How does a small helical protein grip a surface where greasy side chains lie among lysines, glutamates and exposed backbone? It has to cover the hydrophobic groups while leaving the polar ones either water or a new partner. That is the problem posed by SsrA-binding protein from Erwiniaceae.

The target sequence: MLQKKKYQKKSSKIIINKKAYYNYFIEKVFQSGLVLEGWEIKSIRSGKVNISESYIINDRNEMYLCNCLIEPLQMSSNRFSCDPTRKKKLLLHKNEIDFLSLKKKNTGYTMVSLSLFWKKSWCKLEFGLAKGKTAQDKRINLKKREWEQEKLKILKKTKETY

Our starting minibinder, 70 residues long: QDQIIYEMEQLSIQLLKDIIIEIYEEQGVPPELLEELKNRDFENFEELFKVYEKVSEAVEEYFEELEENQ

This is the structural model for those sequences.
Amino acid sequence: MLQKKKYQKKSSKIIINKKAYYNYFIEKVFQSGLVLEGWEIKSIRSGKVNISESYIINDRNEMYLCNCLIEPLQMSSNRFSCDPTRKKKLLLHKNEIDFLSLKKKNTGYTMVSLSLFWKKSWCKLEFGLAKGKTAQDKRINLKKREWEQEKLKILKKTKETY
Amino acid sequence: QDQIIYEMEQLSIQLLKDIIIEIYEEQGVPPELLEELKNRDFENFEELFKVYEKVSEAVEEYFEELEENQ
Repeated sequence: MLQKKKYQKKSSKIIINKKAYYNYFIEKVFQSGLVLEGWEIKSIRSGKVNISESYIINDRNEMYLCNCLIEPLQMSSNRFSCDPTRKKKLLLHKNEIDFLSLKKKNTGYTMVSLSLFWKKSWCKLEFGLAKGKTAQDKRINLKKREWEQEKLKILKKTKETY
Repeated sequence: QDQIIYEMEQLSIQLLKDIIIEIYEEQGVPPELLEELKNRDFENFEELFKVYEKVSEAVEEYFEELEENQ
């Protein structure tokens, strides 16, 4: 029996990107693992994560989750080294990367985050190929400004707490 | 054009509902906790999110009880 491991209780809660469903028509859905740091895992389990402005990029034949804001927990031992917006590598098979790269390159598709959830010890990202609804471009620009302000609040809070 | 937009919004609601159910099934959630999500139609996202919040609390309680019994 390892009682101290129960202290890092896994959350069954699904972190849903509600804005994605309002802003996009989702054509196809995928699941992926993520390469996460230990402090990020703790924060996600506590719900200190915001995926509403996140997006997925192809960089050197790998896929990354960008602009996923993770707030370090107040009790994290090394909050000064925590980057709340670090790029997170997606764990995808090569054929999936190739398919997604072709779809993004050849059409007006984008890849949007849909949810974060836990399958036992694995943090999983559900994401989709999507097309924006009419008039979304203007609202996306306004939302980017709000997102930058939220990032500043978390960064300031991290320094003040530690 | 309004009818098409309404139908597309209803498809989006159904997609979100299906995703939530799929994730919970992968997590091992008992089907009885998912009945309201599965069997109910939702007029808008607000209704779906309200039911999701109730279900998520029940699911969290279920896994807490499972952990205590181990």

The binder meets the target with its first and third helices. Each step makes one or two swaps in the parent, meaning the best design so far. Every structure and binding outcome here is predicted by computation rather than measured.

## Step 1: E67→W

Q: Suppose the parent acquires E67→W. Which way does predicted binding move?

A: Probably nowhere. Near the end of helix 3, glutamate grazes target K9, whereas tryptophan rests against target K5 and Q8. The added contact brings no evident benefit, and the parent stays.

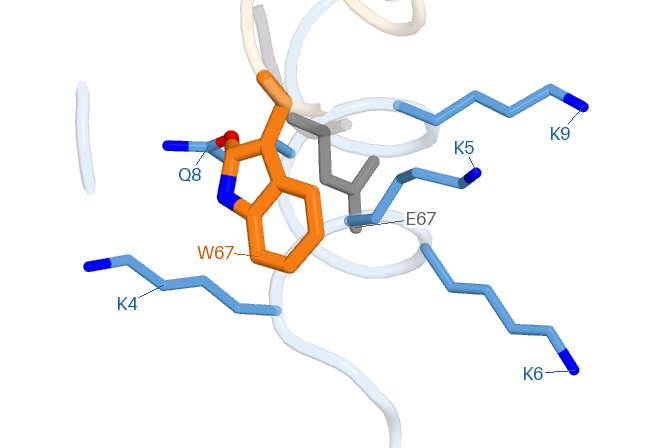
E67→W, with the old side chain gray, the new one orange, and target residues including K5, Q8 and K9 blue. Each close-up shows one of several predicted models, with close polar atoms joined by dashes; the text counts only contacts that most of the models share.

## Step 2: F45→V and E60→L

Q: Do F45→V and E60→L leave predicted affinity intact?

A: Yes, it is about the same, though the binder sits differently. In helix 3, position 45 gives up target Y21 and Y22 and only brushes target E126. Position 60 trades a faint contact with target S12 for packing against target F25. One hydrophobic contact may offset another. We keep the parent.

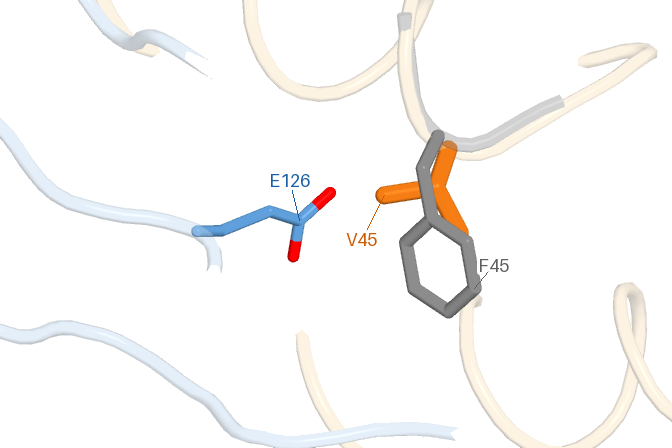
F45→V, shown with target E126.

## Step 3: Q27→M

Q: Can we order Q27→M without expecting to lose binding?

A: No, predicted binding drops sharply. This helix 1 glutamine lies against target S12 and hydrogen-bonds to the backbone of target W118. With methionine, the binder cannot be placed reliably. Methionine is similar in size, but its side chain cannot donate a hydrogen bond, which may explain the loss.

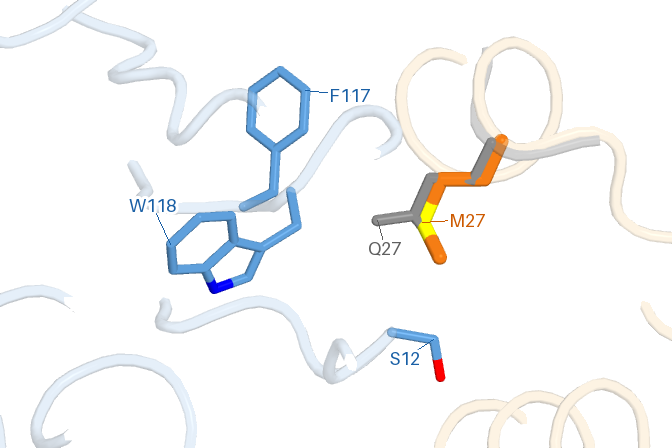
Q27→M beside target S12, F117 and W118.

## Step 4: I20→R

Q: How does I20→R change modelled binding?

A: It erodes it. Isoleucine on helix 1 meets target I16, a hydrophobic match. Arginine instead lies against target F25, with the binder docked differently. A long, charged side chain probably suits the original spot poorly, and the swap is dropped.

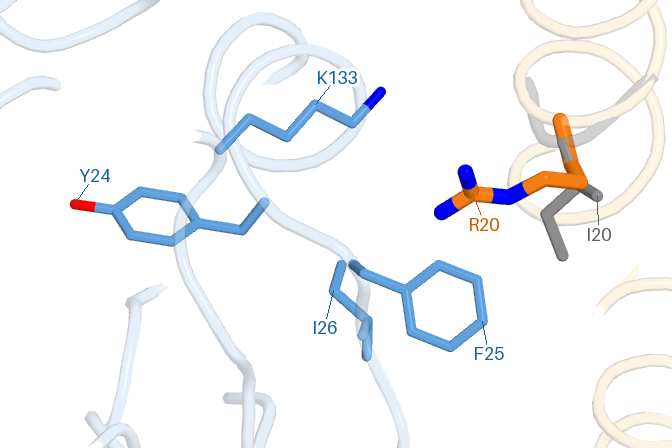
I20→R with target Y24, F25, I26 and K133.

## Step 5: E67→V

Q: If the parent takes on E67→V, where does binding go?

A: It is predicted to stay flat. The glancing contact with target K9 disappears, and valine finds no lasting partner. Since glutamate, tryptophan and valine fare alike, this position seems to contribute little. The starting design remains the parent.

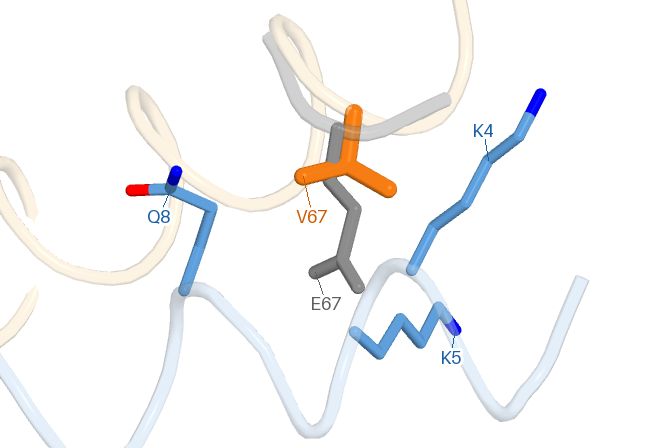
E67→V with target K4, K5 and Q8.

## Step 6: E26→D and Q27→Y

Q: Is affinity expected to stay the same with E26→D and Q27→Y?

A: No, predicted affinity increases, and both swaps enter the parent. The binder shifts, and tyrosine keeps the contact with target S12 and the hydrogen bond to target W118's backbone while also packing against that tryptophan. Position 26 goes from skimming target Q31, F117 and K119 to skimming only K119. The aromatic packing is a plausible cause, but neither swap is tested alone.

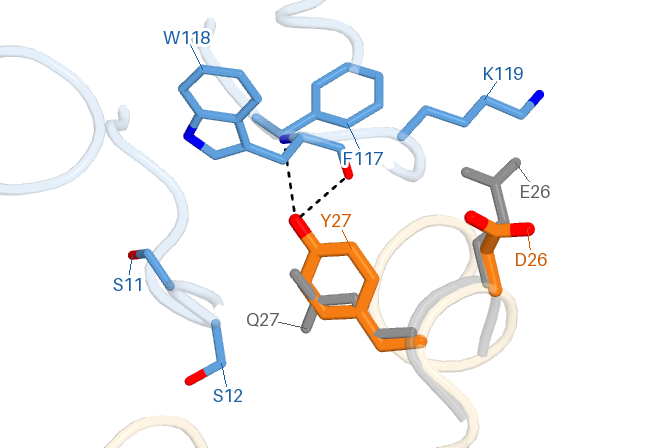
Q27→Y and E26→D near target S12, F117, W118 and K119.

## Step 7: Y24→S

Q: Is Y24→S safe to order, as far as predicted binding goes?

A: No, binding is expected to fall steeply. The helix 1 tyrosine covers target I14, and the serine variant finds no convincing way to dock. Serine is presumably too short and polar to shield that isoleucine. Tyrosine stays.

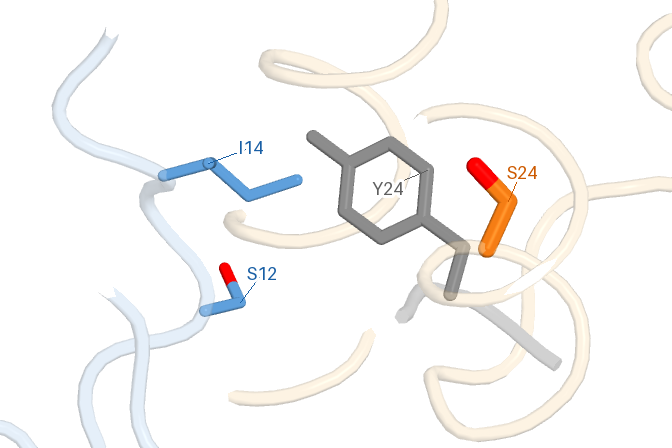
Y24→S beside target S12 and I14.

## Step 8: D2→E and Y52→F

Q: Briefly, what do D2→E and Y52→F do to binding?

A: They leave predicted binding about as it is. Binder Y52, in helix 3, touches target I16 and hydrogen-bonds to the backbone of target I14. Phenylalanine lacks the hydroxyl and loses that bond, but contacts both isoleucines as the binder shifts. Position 2, previously without a stable partner, reaches target I140. Gains and losses may cancel, and the parent stands.

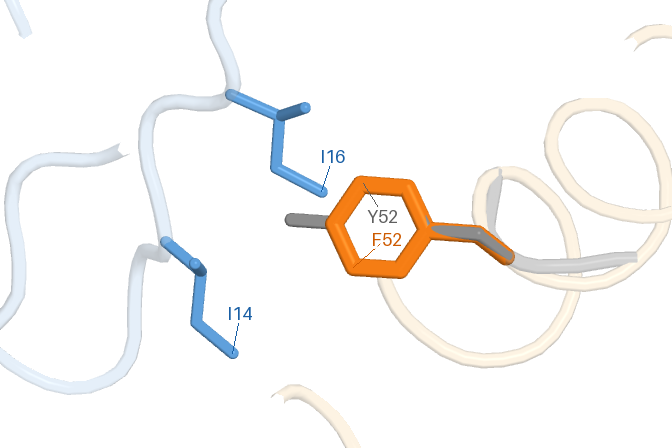
Y52→F beside target I14 and I16.

## Step 9: E9→F and L16→I

Q: Imagine giving the parent E9→F and L16→I. In which direction does binding move?

A: Far downward, the prediction says. In helix 1, E9 forms a salt bridge with target K133, and L16 nestles against target I16 and Y21. The variant yields no trustworthy complex. Phenylalanine removes the charge, while isoleucine moves a branch closer to the backbone, so either could be responsible. Neither is kept.

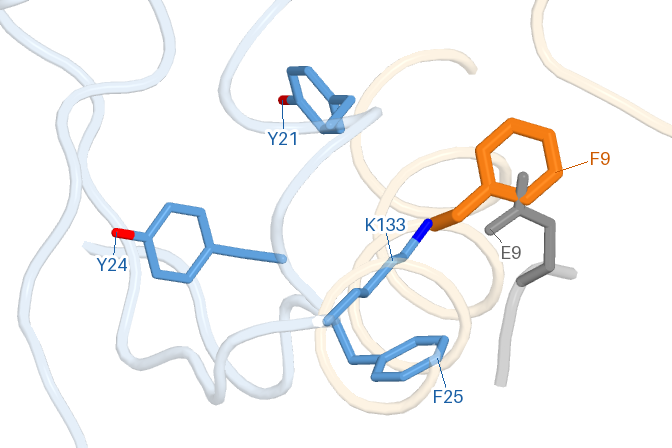
E9→F with target Y21, Y24, F25 and K133.

## Step 10: D2→M and I20→F

Q: Does affinity remain intact after D2→M and I20→F?

A: No, computed affinity drops heavily, and the binder's placement becomes uncertain. Binder D2 has no consistent contact to lose, whereas I20 leans on target I16. We might suspect that the larger ring crowds that spot, although the paired swaps prevent a firm assignment. The parent is unchanged.

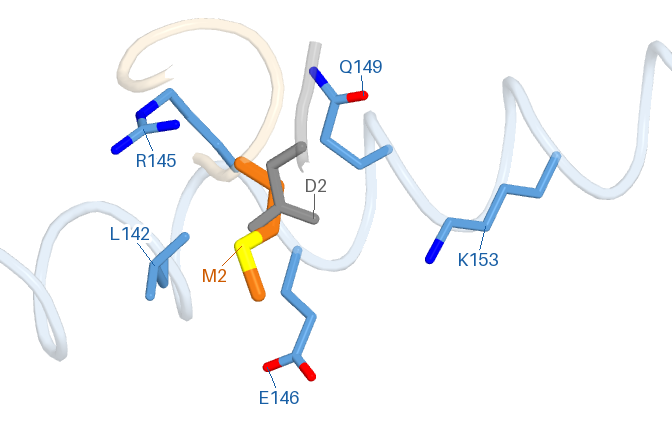
D2→M with target L142, R145, E146, Q149 and K153.

## Step 11: I23→V

Q: Could we order I23→V without worrying about binding?

A: Yes, binding is predicted to improve, and this becomes the parent. Valine is one carbon smaller and touches the same target residues, I14 and F117. The binder shifts, however, changing contacts along helix 1. Binder S12 now meets target I26, binder I19 leaves target V29 for F117, and binder E22 gains a salt bridge with target K119. The smaller side chain may let the whole helix settle more favorably.

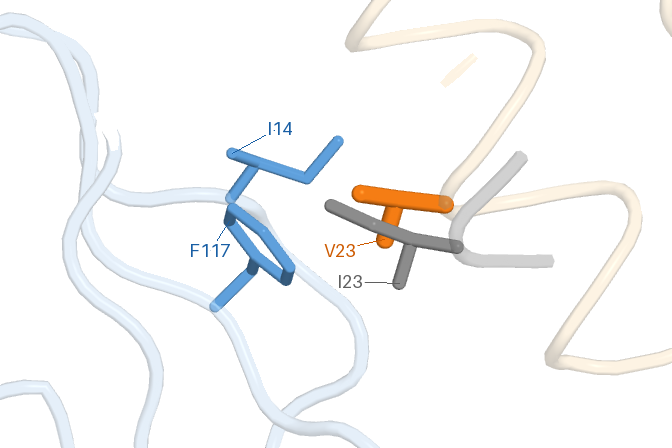
I23→V beside target I14 and F117.

## Step 12: D26→P and F49→P

Q: In short, how do D26→P and F49→P affect binding?

A: They severely erode predicted binding, leaving no dependable docking arrangement. Binder D26 only grazes target W118 and K119, but F49 presses against target K18 and Y22. Proline lacks the backbone NH that helical hydrogen bonding uses, so the pair may disturb both helices as well as removing an aromatic contact. Both are discarded.

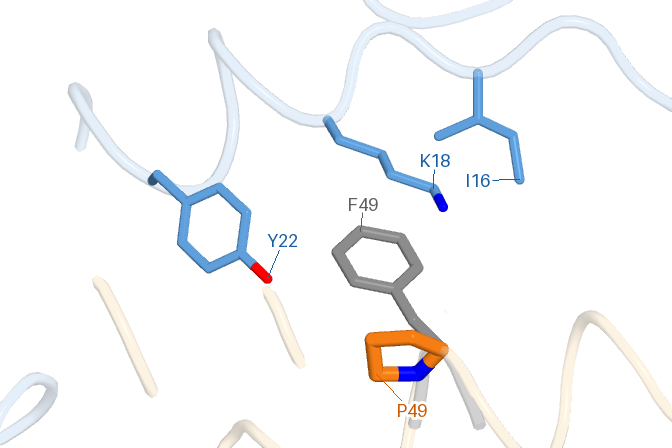
F49→P with target I16, K18 and Y22.

## Step 13: E9→L and F49→L

Q: Were the parent to acquire E9→L and F49→L, which way would binding go?

A: Steeply down in the prediction, with no clear bound arrangement. Binder E9 pairs with target K133 and touches target N141, while F49 lies against target K18 and Y22. Leucine suits helices, so the lost charge, the lost ring or both are likelier causes than backbone disruption. We retain the parent.

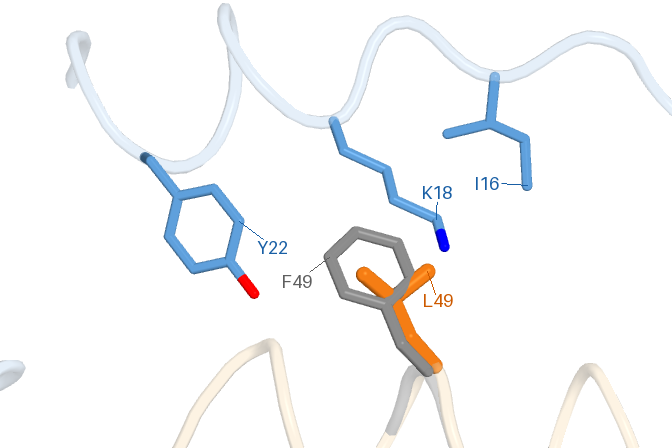
F49→L with target I16, K18 and Y22.

## Step 14: L16→P

Q: Does L16→P preserve the parent's affinity?

A: No, modelled affinity falls a long way. Leucine fits against target I16 and Y21, whereas the proline variant has no well-defined place on the target. Proline probably both sacrifices that packing and kinks the middle of helix 1. Leucine stays.

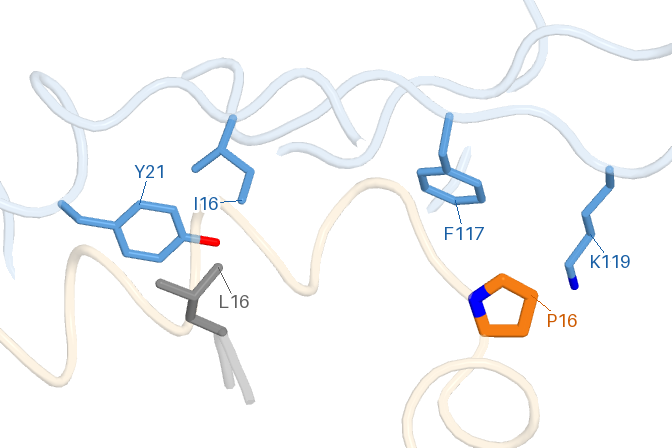
L16→P with target I16, Y21, F117 and K119.

## Step 15: L11→R and I19→T

Q: Can we order L11→R with I19→T and expect binding to hold?

A: Yes, predicted binding improves, and the parent takes both. In helix 1, leucine 11 hardly reaches target I26 and E27, but arginine hydrogen-bonds to E27's backbone. Isoleucine 19 contacts target F117 and E126; threonine gives up F117, stays against E126 and adds a hydrogen bond to it. Both swaps put donors beside polar target groups, which plausibly helps, though we cannot divide the credit.

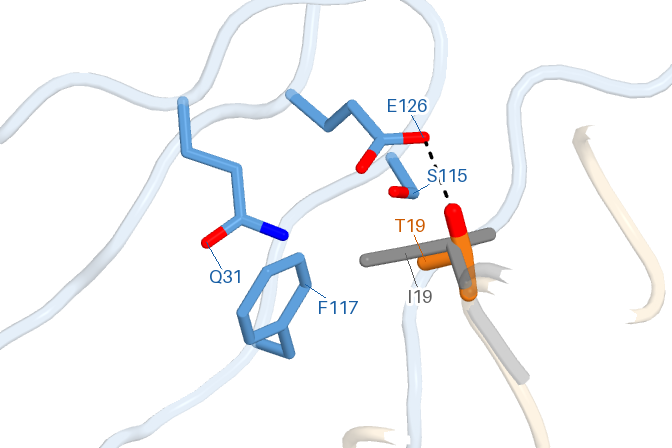
I19→T with target Q31, S115, F117 and E126.

## Step 16: Y27→D and N44→Y

Q: Put simply, how do Y27→D and N44→Y change binding?

A: They greatly weaken predicted binding, and no credible complex emerges. Binder N44, in a loop, has no regular partner, while Y27 contacts target S12 and W118 and bonds to the latter's backbone. Aspartate, like methionine earlier, offers no side-chain donor or ring. That may explain the fall, though N44→Y could contribute. Neither is carried forward.

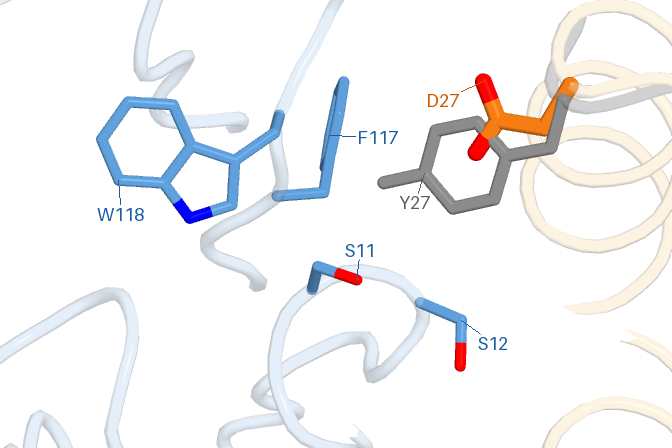
Y27→D with target S11, S12, F117 and W118.

## What this target wants

The best design overall: QDQIIYEMEQRSIQLLKDTIIEVYEDYGVPPELLEELKNRDFENFEELFKVYEKVSEAVEEYFEELEENQ

It carries L11→R, I19→T, I23→V, E26→D and Q27→Y. Its interface is modelled with confidence, and it is predicted to bind far better than the start.

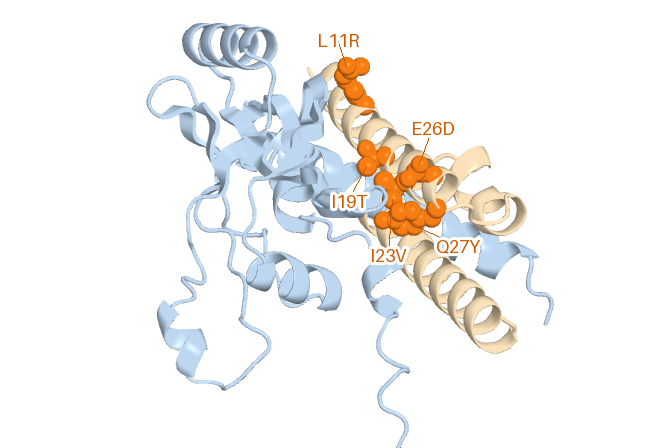
The final complex, with the target pale blue, the binder pale orange and the side chains that differ from the start as orange spheres.

The predictions favor hydrophobic cover for target I14, I16, Y21 and F117, supplied by binder L16, I20, Y24 and a compact valine at 23. At binder position 27, they favor a side chain able to hydrogen-bond to target W118's backbone, with tyrosine adding aromatic packing. Paired swaps also suggest, less directly, donors at binder positions 11 and 19 for target E27's backbone and E126, an acid at 9 for target K133, and a ring at 49 for target K18 and Y22.

Binder position 67 appears tolerant, as do 45 and 52 in the combinations tried. The predictions argue against proline in the contacting helices, arginine at 20, serine at 24 and loss of the donor at 27. They favor matching each patch's chemistry over simply making the binder greasier.